# Tuning a minibinder against a phage head-tail adaptor

The starting design was an 86-residue helical minibinder, modelled against a phage head-tail adaptor from Rhodococcus rhodnii.

Target sequence: MTSWFEREVEATLHRRVVGEQRDDRGRAVTSFVDERIRVWAYYLAEIAVDLGGHVGRVRFDGTIYPATSTGVRVRDEITVPQGRFRVEHITDWDNNPLWRPGLADAKLRKVDG

Starting design: GSEEKRKEMKEILEEIYSLLRELAKEMPDSKQIDEGFEKMREFKGRVPDLKDEDLDFYKKHLENIRAFLAEFLDIVKRQAEAERRQ

Predicted complex (target, then binder):
Amino acid sequence: MTSWFEREVEATLHRRVVGEQRDDRGRAVTSFVDERIRVWAYYLAEIAVDLGGHVGRVRFDGTIYPATSTGVRVRDEITVPQGRFRVEHITDWDNNPLWRPGLADAKLRKVDG
Amino acid sequence: GSEEKRKEMKEILEEIYSLLRELAKEMPDSKQIDEGFEKMREFKGRVPDLKDEDLDFYKKHLENIRAFLAEFLDIVKRQAEAERRQ
């Protein structure tokens, strides 16, 4: 296992693209465009996050920290050596005038077939 | 009052410094951690001169930094613990 911040880890971002075409049920056709990215760190374990309000506590399979400039969005997917994961939630720590760390905080759920 | 808010902000800053020091032990060469120290040091010098009407705004942003660092440190410690067991 790599140490945090001493070595960046490479991963594949599967960037979700929503096309203009629609399927037979009127839903937009989506696909993925793959991009090699570097992430600052990731940790794969069950985590419970209190999202507040009516949502409450939600369980995830890990957290990943890509650079904010990468532009990771909810419903994008990311492949690391241990598998492929969907981004389910993002916390924006850079929305802060005092310090912008440059990290996105993305909560992951494993993609199973 | 304003004096209480400034005192609370100083307390949050001390917690932030403690979190950054803990992170620095786990990641001694991180430029981002170094930047965090620098930004918080610069802001600490500004606290006495902040306008009273701005204190709630800045306090909230300090709380957000504390939350980020606390969560990140927890993840870093869990990763370090896992590595020691293998």
């Amino acid at each position: 296992m790599t140490s945090w911040f001493e070595r960046e880890v490479e991963a594949t971002l599967h960037r979700r693209v929503v096309g203009e075409q629609r399927d037979d049920r009127g839903r937009a056709v989506t696909s993925f465009v793959d991009e090699r990215i570097r992430v600052w760190a990731y940790y794969l374990a069950e985590i419970a996050v209190d999202l507040g309000g009516h949502v409450g506590r939600v369980r995830f399979d890990g957290t990943i920290y890509p650079a904010t400039s990468t532009g990771v969005r909810v419903r994008d997917e990311i492949t690391v050596p241990q598998g492929r994961f969907r981004v389910e939630h993002i916390t924006d720590w850079d929305n802060n005038p005092l310090w912008r760390p440059g990290l996105a905080d993305a909560k992951l759920r494993k993609v199973d077939g | 009052g304003s004096e209480e808010k400034r005192k609370e902000m100083k307390e949050i800053l001390e917690e932030i410094y403690s979190l950054l020091r803990e992170l620095a032990k786990e990641m001694p060469d991180s430029k981002q951690i170094d930047e965090g120290f620098e930004k918080m040091r610069e802001f600490k010098g500004r606290v006495p001169d902040l306008k009273d009407e701005d204190l709630d705004f800045y306090k909230k942003h300090l709380e957000n930094i504390r939350a980020f660092l606390a969560e990140f440190l927890d993840i870093v410690k869990r990763q370090a613990e896992a590595e020691r067991r293998q």

Helix 3 made most of the contacts, running from the target's P97, L98 and W99 loop past W93 to the strand residues Y65 and Y43. Helix 2 joined it around that loop, and helix 1 reached the target's W99 through L20.

All structures and binding effects here were computed, not measured. Each trial mutated the best design so far, called the template, and was compared with it. Residues are the binder's unless marked as the target's.

## Helices 2 and 3

According to the prediction, trial 1 (E35R, L69F, E71Y, E83Q) made the binder far worse at holding the target. E35 and L69 had rested on target W99, E71 had formed a salt bridge with target K107, and E83 had no lasting contact. The variant could not be placed reliably, so the cause stayed unclear.

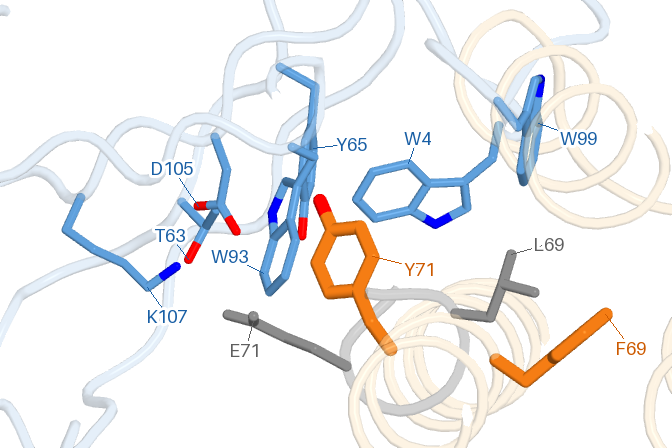
E71Y and L69F, laid onto the template's pose near target W99 and K107, with old side chains gray, new ones orange and target residues blue. Throughout, dashed lines are the polar contacts of just the one model drawn; the text goes by what most predictions agree on, which may be fewer bonds.

The variant in trial 2 (Q32E, K39E, E71D, R78N) was predicted to be less able to bind. Residue 32 moved from target W40 to S3 and W4, and E39 only grazed target W99. The shorter D71 lost the salt bridge but stayed near the like charge of target D105, a plausible cost.

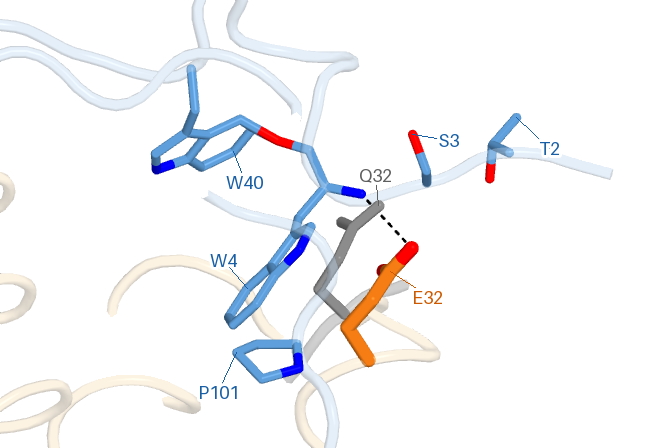
Q32E near target S3, W4 and W40.

For trial 3, my guess from the model was that I75V strengthened binding. Isoleucine had lain against target Y43 and Y65, whereas valine met A41, Y42 and Y65. Losing a methyl group may have let helix 3 settle differently against the strands. I75V entered the template.

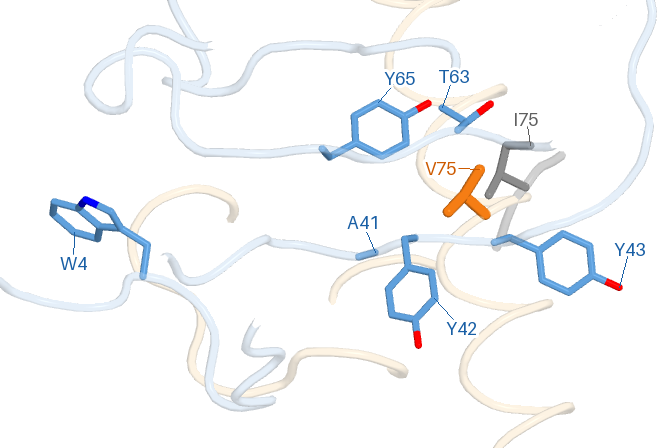
I75V among target A41, Y42, Y43 and Y65.

In trial 4, V75H kept predicted binding about steady. Histidine exchanged target A41 and Y42 for Y43 and T63 and hydrogen-bonded to target Y65. That bond may have offset the lost packing, so small size was not the only solution. Valine stayed.

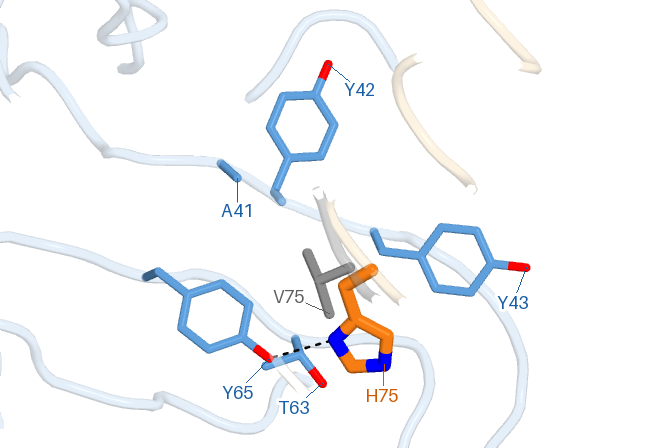
V75H beside target Y43, T63 and Y65.

## The binder's loop and the target's W99 patch

As far as predicted binding went, D29G with Q32M was beneficial in trial 5. Glycine removed an acidic loop side chain from beside target E6. Methionine kept the contact with target W40 and added P101, while the backbone of K31 hydrogen-bonded to target E6. Less repulsion, better nonpolar packing or both could explain the gain. Both mutations were kept.

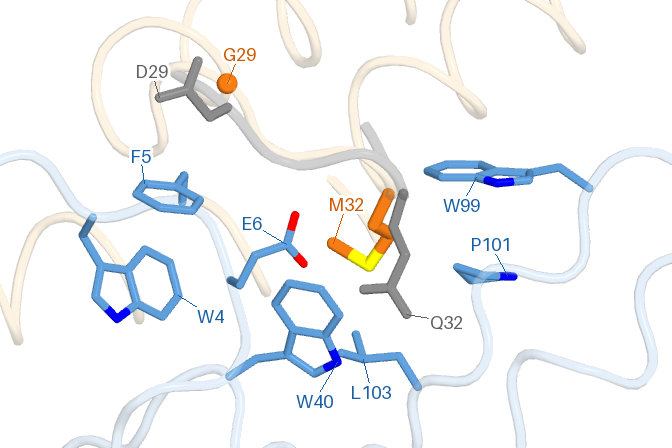
Q32M and D29G near target E6, W40 and P101.

The prediction for trial 6 (K39T, M40K, I65Y, A82R) was a much weaker hold. I65 had nestled against target N96, L98 and W99, but tyrosine retained only W99, with a hydrogen bond. Residues 40 and 61 also let go of target L98. Stripping this nonpolar patch probably outweighed the new bonds, including one from R82 to target Y43.

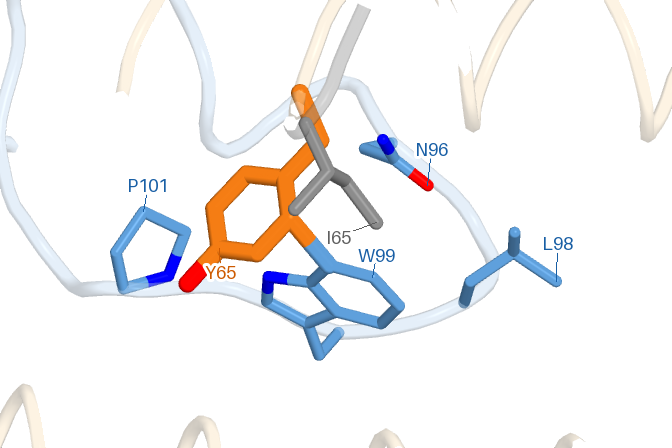
I65Y beside target N96, L98 and W99.

Trial 7 (S30D, E35F, E71Y, F72L) was expected to leave the binder far less able to bind. D30 hydrogen-bonded to target W40, Y71 reached target W93, and residues 35 and 72 kept their partners. Elsewhere, L20 left target W99 and Q79 left target A41. These contacts did not readily explain so large a drop.

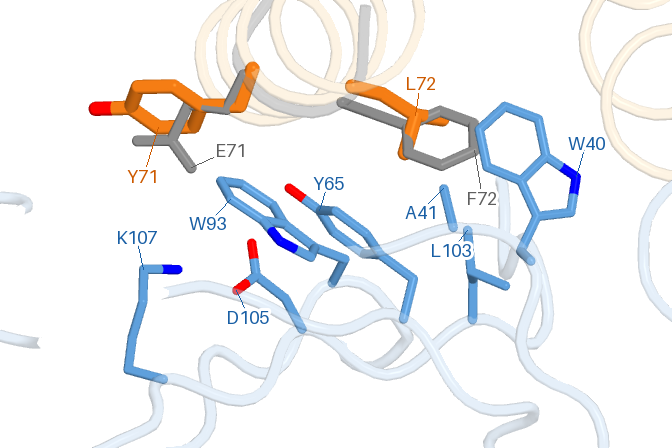
F72L and E71Y near target W40, Y65, W93 and L103.

In trial 8, my reading of the model was that K39E left binding essentially unchanged. Glutamate leaned on target W99 as lysine had, suggesting that the carbon stem mattered more than the charge. The template kept lysine.

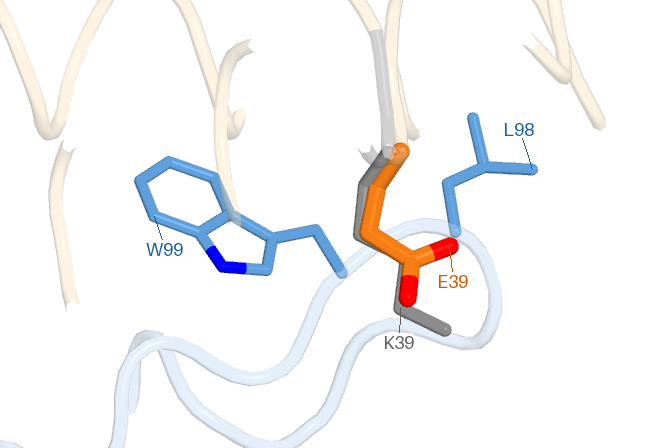
K39E beside target L98 and W99.

Trial 9 (L20N, I65V, L69V, Q79L) lowered computed binding. N20 fell away from target W99, and V65 reached W99 but no longer N96 or L98. Q79 had hydrogen-bonded to the backbone of target Y42, which a leucine side chain cannot do, and L79 met target W4 instead. Any of these losses could have contributed.

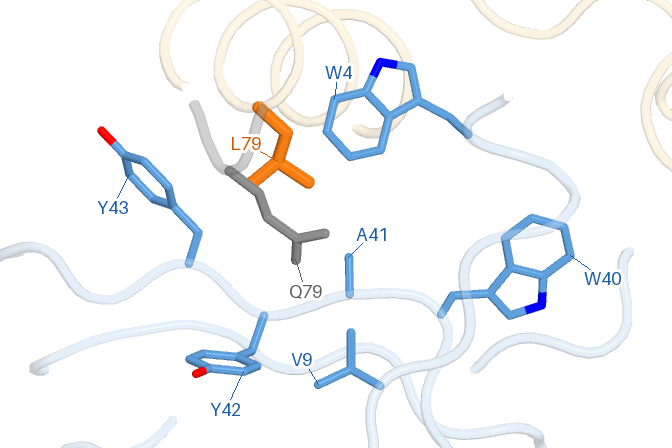
Q79L near target W4, A41 and Y42.

## The middle of helix 3 and its neighbours

For modelled binding, F68I with F72L was detrimental in trial 10. F68 had spanned target W93, P101 and L103, but isoleucine touched only W93. F72 had spanned target W40, Y65 and L103, but leucine touched only Y65. The shorter, branched side chains apparently covered this broad hydrophobic surface less well.

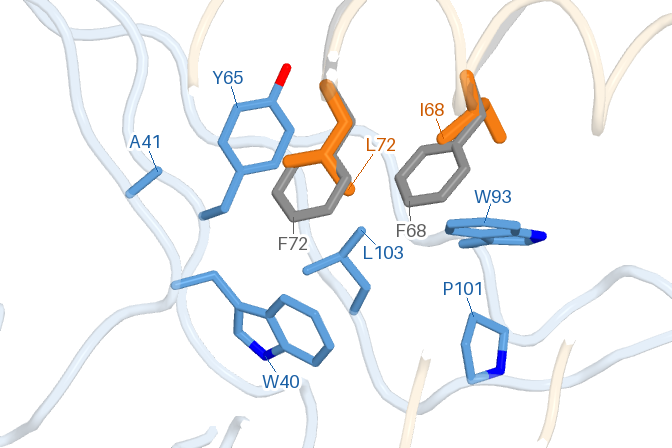
F72L and F68I among target W40, Y65, W93, P101 and L103.

According to the prediction for trial 11, E35G made the binder no better or worse at holding the target. Glycine gave up most of the contact with target W99, suggesting that the glutamate had added little. E35 stayed.

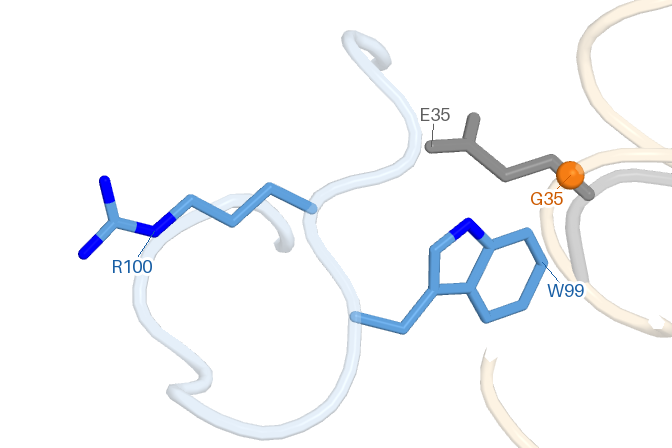
E35G near target W99 and R100.

The trial 12 variant (E35Y, K39S, L62M, F72I) was predicted to bind less well. I72 kept target W40 but lost Y65 and L103, and M62 only brushed target L98. New contacts with target W4, from Y35 and nearby residues, seemingly did not compensate.

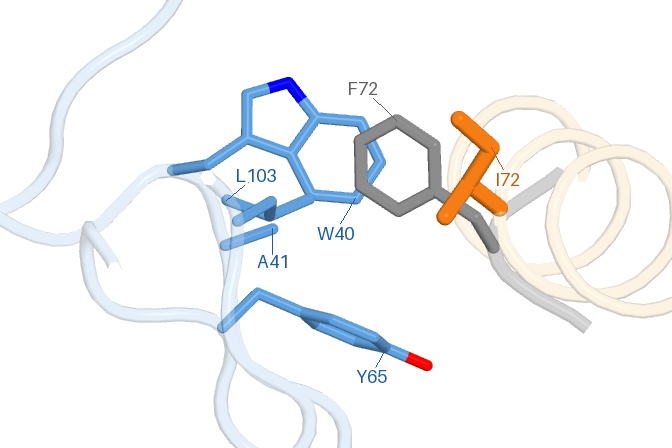
F72I near target W40, Y65 and L103.

My guess from the model for trial 13 was that F43V, H61N, E71G and R78K together strengthened binding. V43 stayed on target L98, N61 preserved the contacts with target N96, P97 and L98, and K78 stayed on target Y43. Glycine removed the charge near target D105, and the backbones of G71 and F72 hydrogen-bonded to target Y65. That may have helped, though no mutation was isolated. All four joined the template.

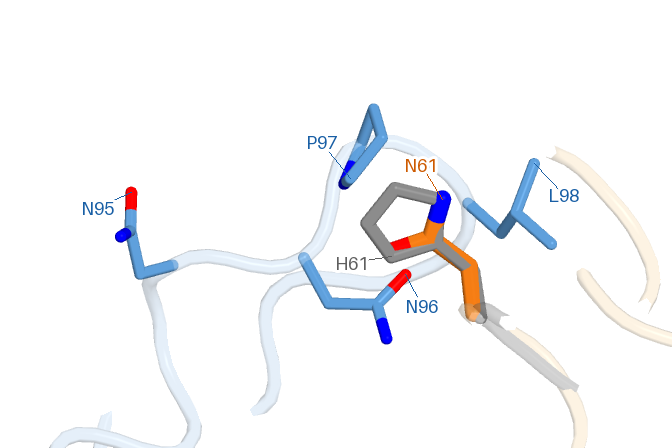
H61N beside target N96, P97 and L98.

In trial 14, L69I with F72H sharply lowered predicted binding. I69 still touched target W99, and H72 still touched target W40 and Y65, but its backbone bond to that tyrosine was gone. A polar ring may have suited this greasy site poorly, although the branching of I69 could also have mattered.

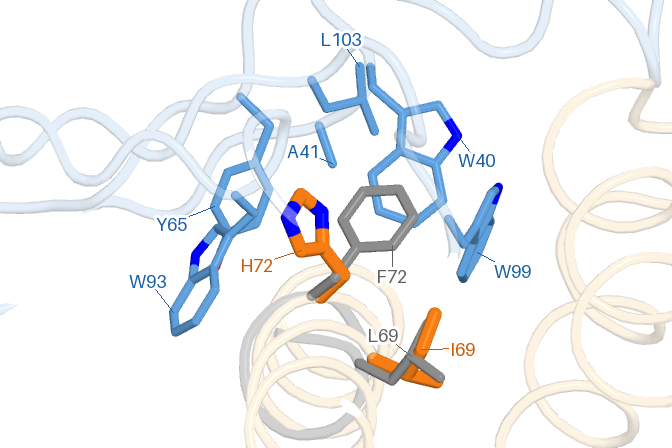
F72H and L69I near target W40, Y65 and W99.

As far as computed binding went, A67L was neutral in trial 15. Leucine rested on target W93, which alanine had scarcely reached, but G71 lost its bond to target Y65. The effects may have cancelled, and alanine stayed.

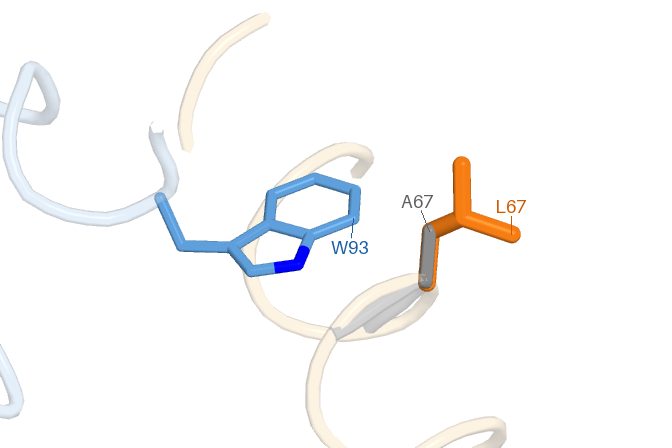
A67L beside target W93.

The prediction for trial 16 was that L62M with F68M left the binder's hold about the same. M62 loosened on target L98, while M68 matched phenylalanine's contacts with target W93, W99, P101 and L103. Reach, rather than aromaticity, seemed to count at position 68. Neither mutation was kept.

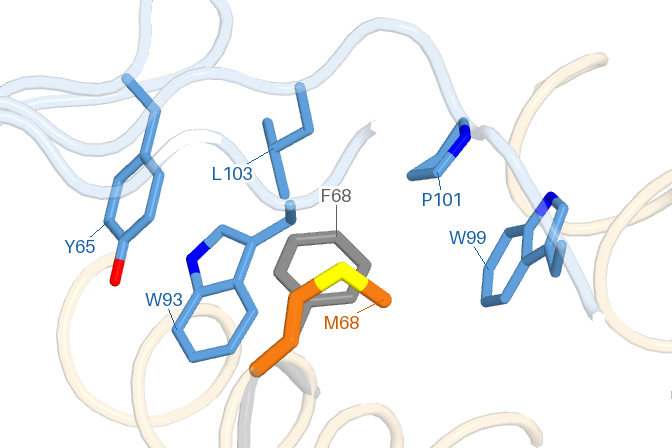
F68M among target W93, W99, P101 and L103.

## The edges of the interface

Trial 17 (P28Q, L62H, A67Y, K78R) was expected to leave the binder much less able to bind. Q28 only skimmed target T2 and S3, Y67 found no stable partner, and R78 stayed on target Y43. H62 put a polar ring against target L98, possibly disturbing that loop's fit, as V43 lost target L98 and F68 lost target W99.

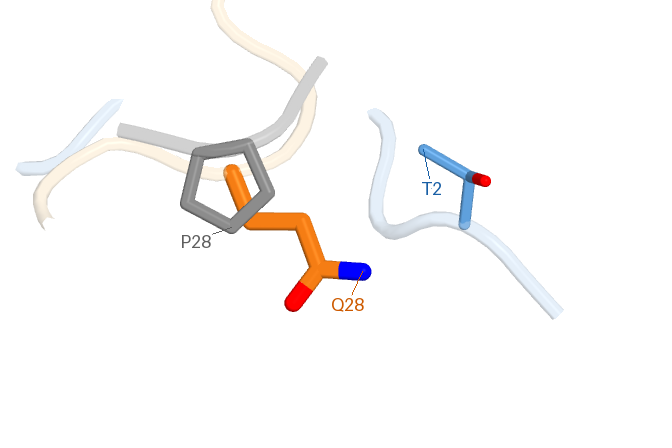
P28Q near target T2.

For trial 18, I judged from the model that L20K with S30T left binding about unchanged. K20 largely withdrew from target W99, while threonine's extra methyl group may have compensated by closing on target W40. The template remained as it was.

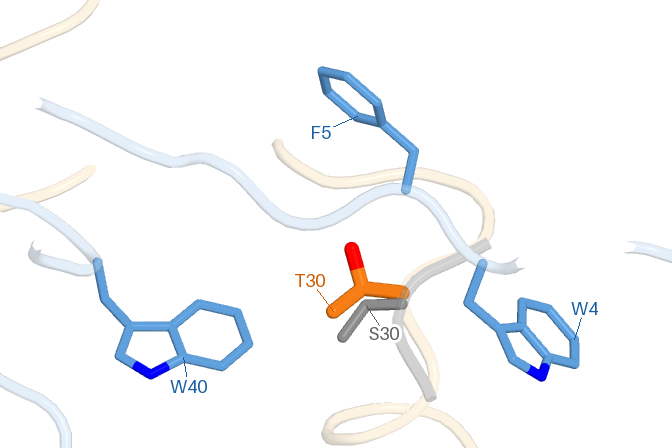
S30T near target W4, F5 and W40.

In trial 19, Y58W with Q79H kept predicted binding roughly steady. W58 lay on target L98 as tyrosine had. H79 preserved the bond to the backbone of target Y42 and added packing on target V9 and Y42, while G71 lost its bond to target Y65. Both replacements seemed to fill the old roles, and neither was adopted.

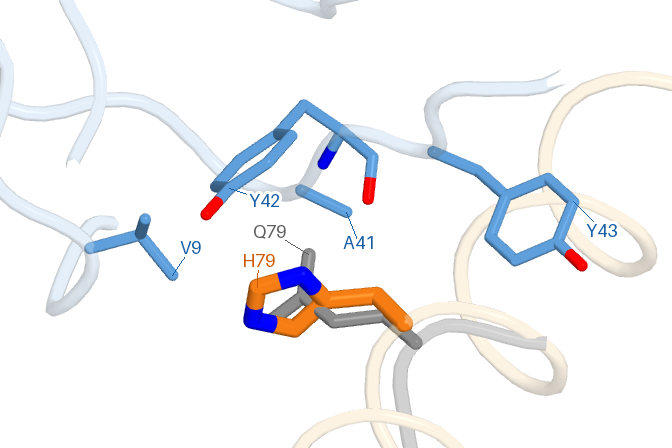
Q79H beside target V9, A41 and Y42.

## The whole interface

The best design came from trial 13 and carried D29G, Q32M, F43V, H61N, E71G, I75V and R78K. It was predicted to bind far better than the start, with a confidently modelled interface.

Final design: GSEEKRKEMKEILEEIYSLLRELAKEMPGSKMIDEGFEKMREVKGRVPDLKDEDLDFYKKNLENIRAFLAGFLDVVKKQAEAERRQ

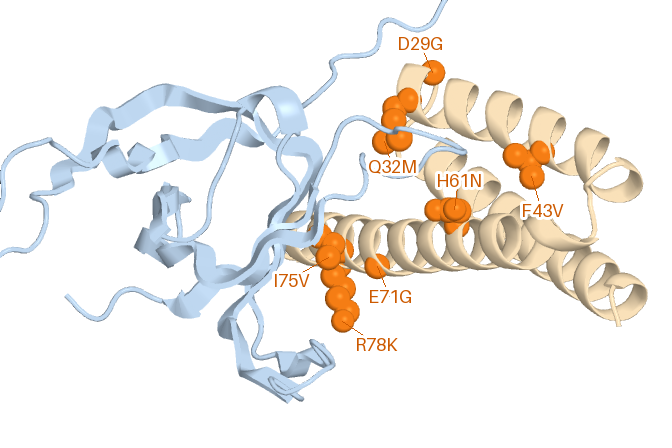
The final complex, with the target pale blue, the binder pale orange and side chains that differ from the start as orange spheres.

The predictions favored broad nonpolar cover of the target's W40, Y65, W93, L98, W99, P101 and L103. Position 68 suited a far-reaching hydrophobe, phenylalanine or methionine. Every variant that replaced F72, I65 or L69 fared worse, though always with other mutations present, so those residues looked safest unchanged.

Toward the target's strands, the models favored valine or histidine at 75 and accepted glutamine or histidine at 79, both able to bond to the backbone of target Y42. Methionine at 32 accompanied a gain, as did removing the acidic side chains at 29 and 71, near target E6 and D105. Positions 35 and 39 tolerated some change.

The predictions argued against shortening the central hydrophobes, placing polar groups against target L98, and trading nonpolar packing for scattered new hydrogen bonds.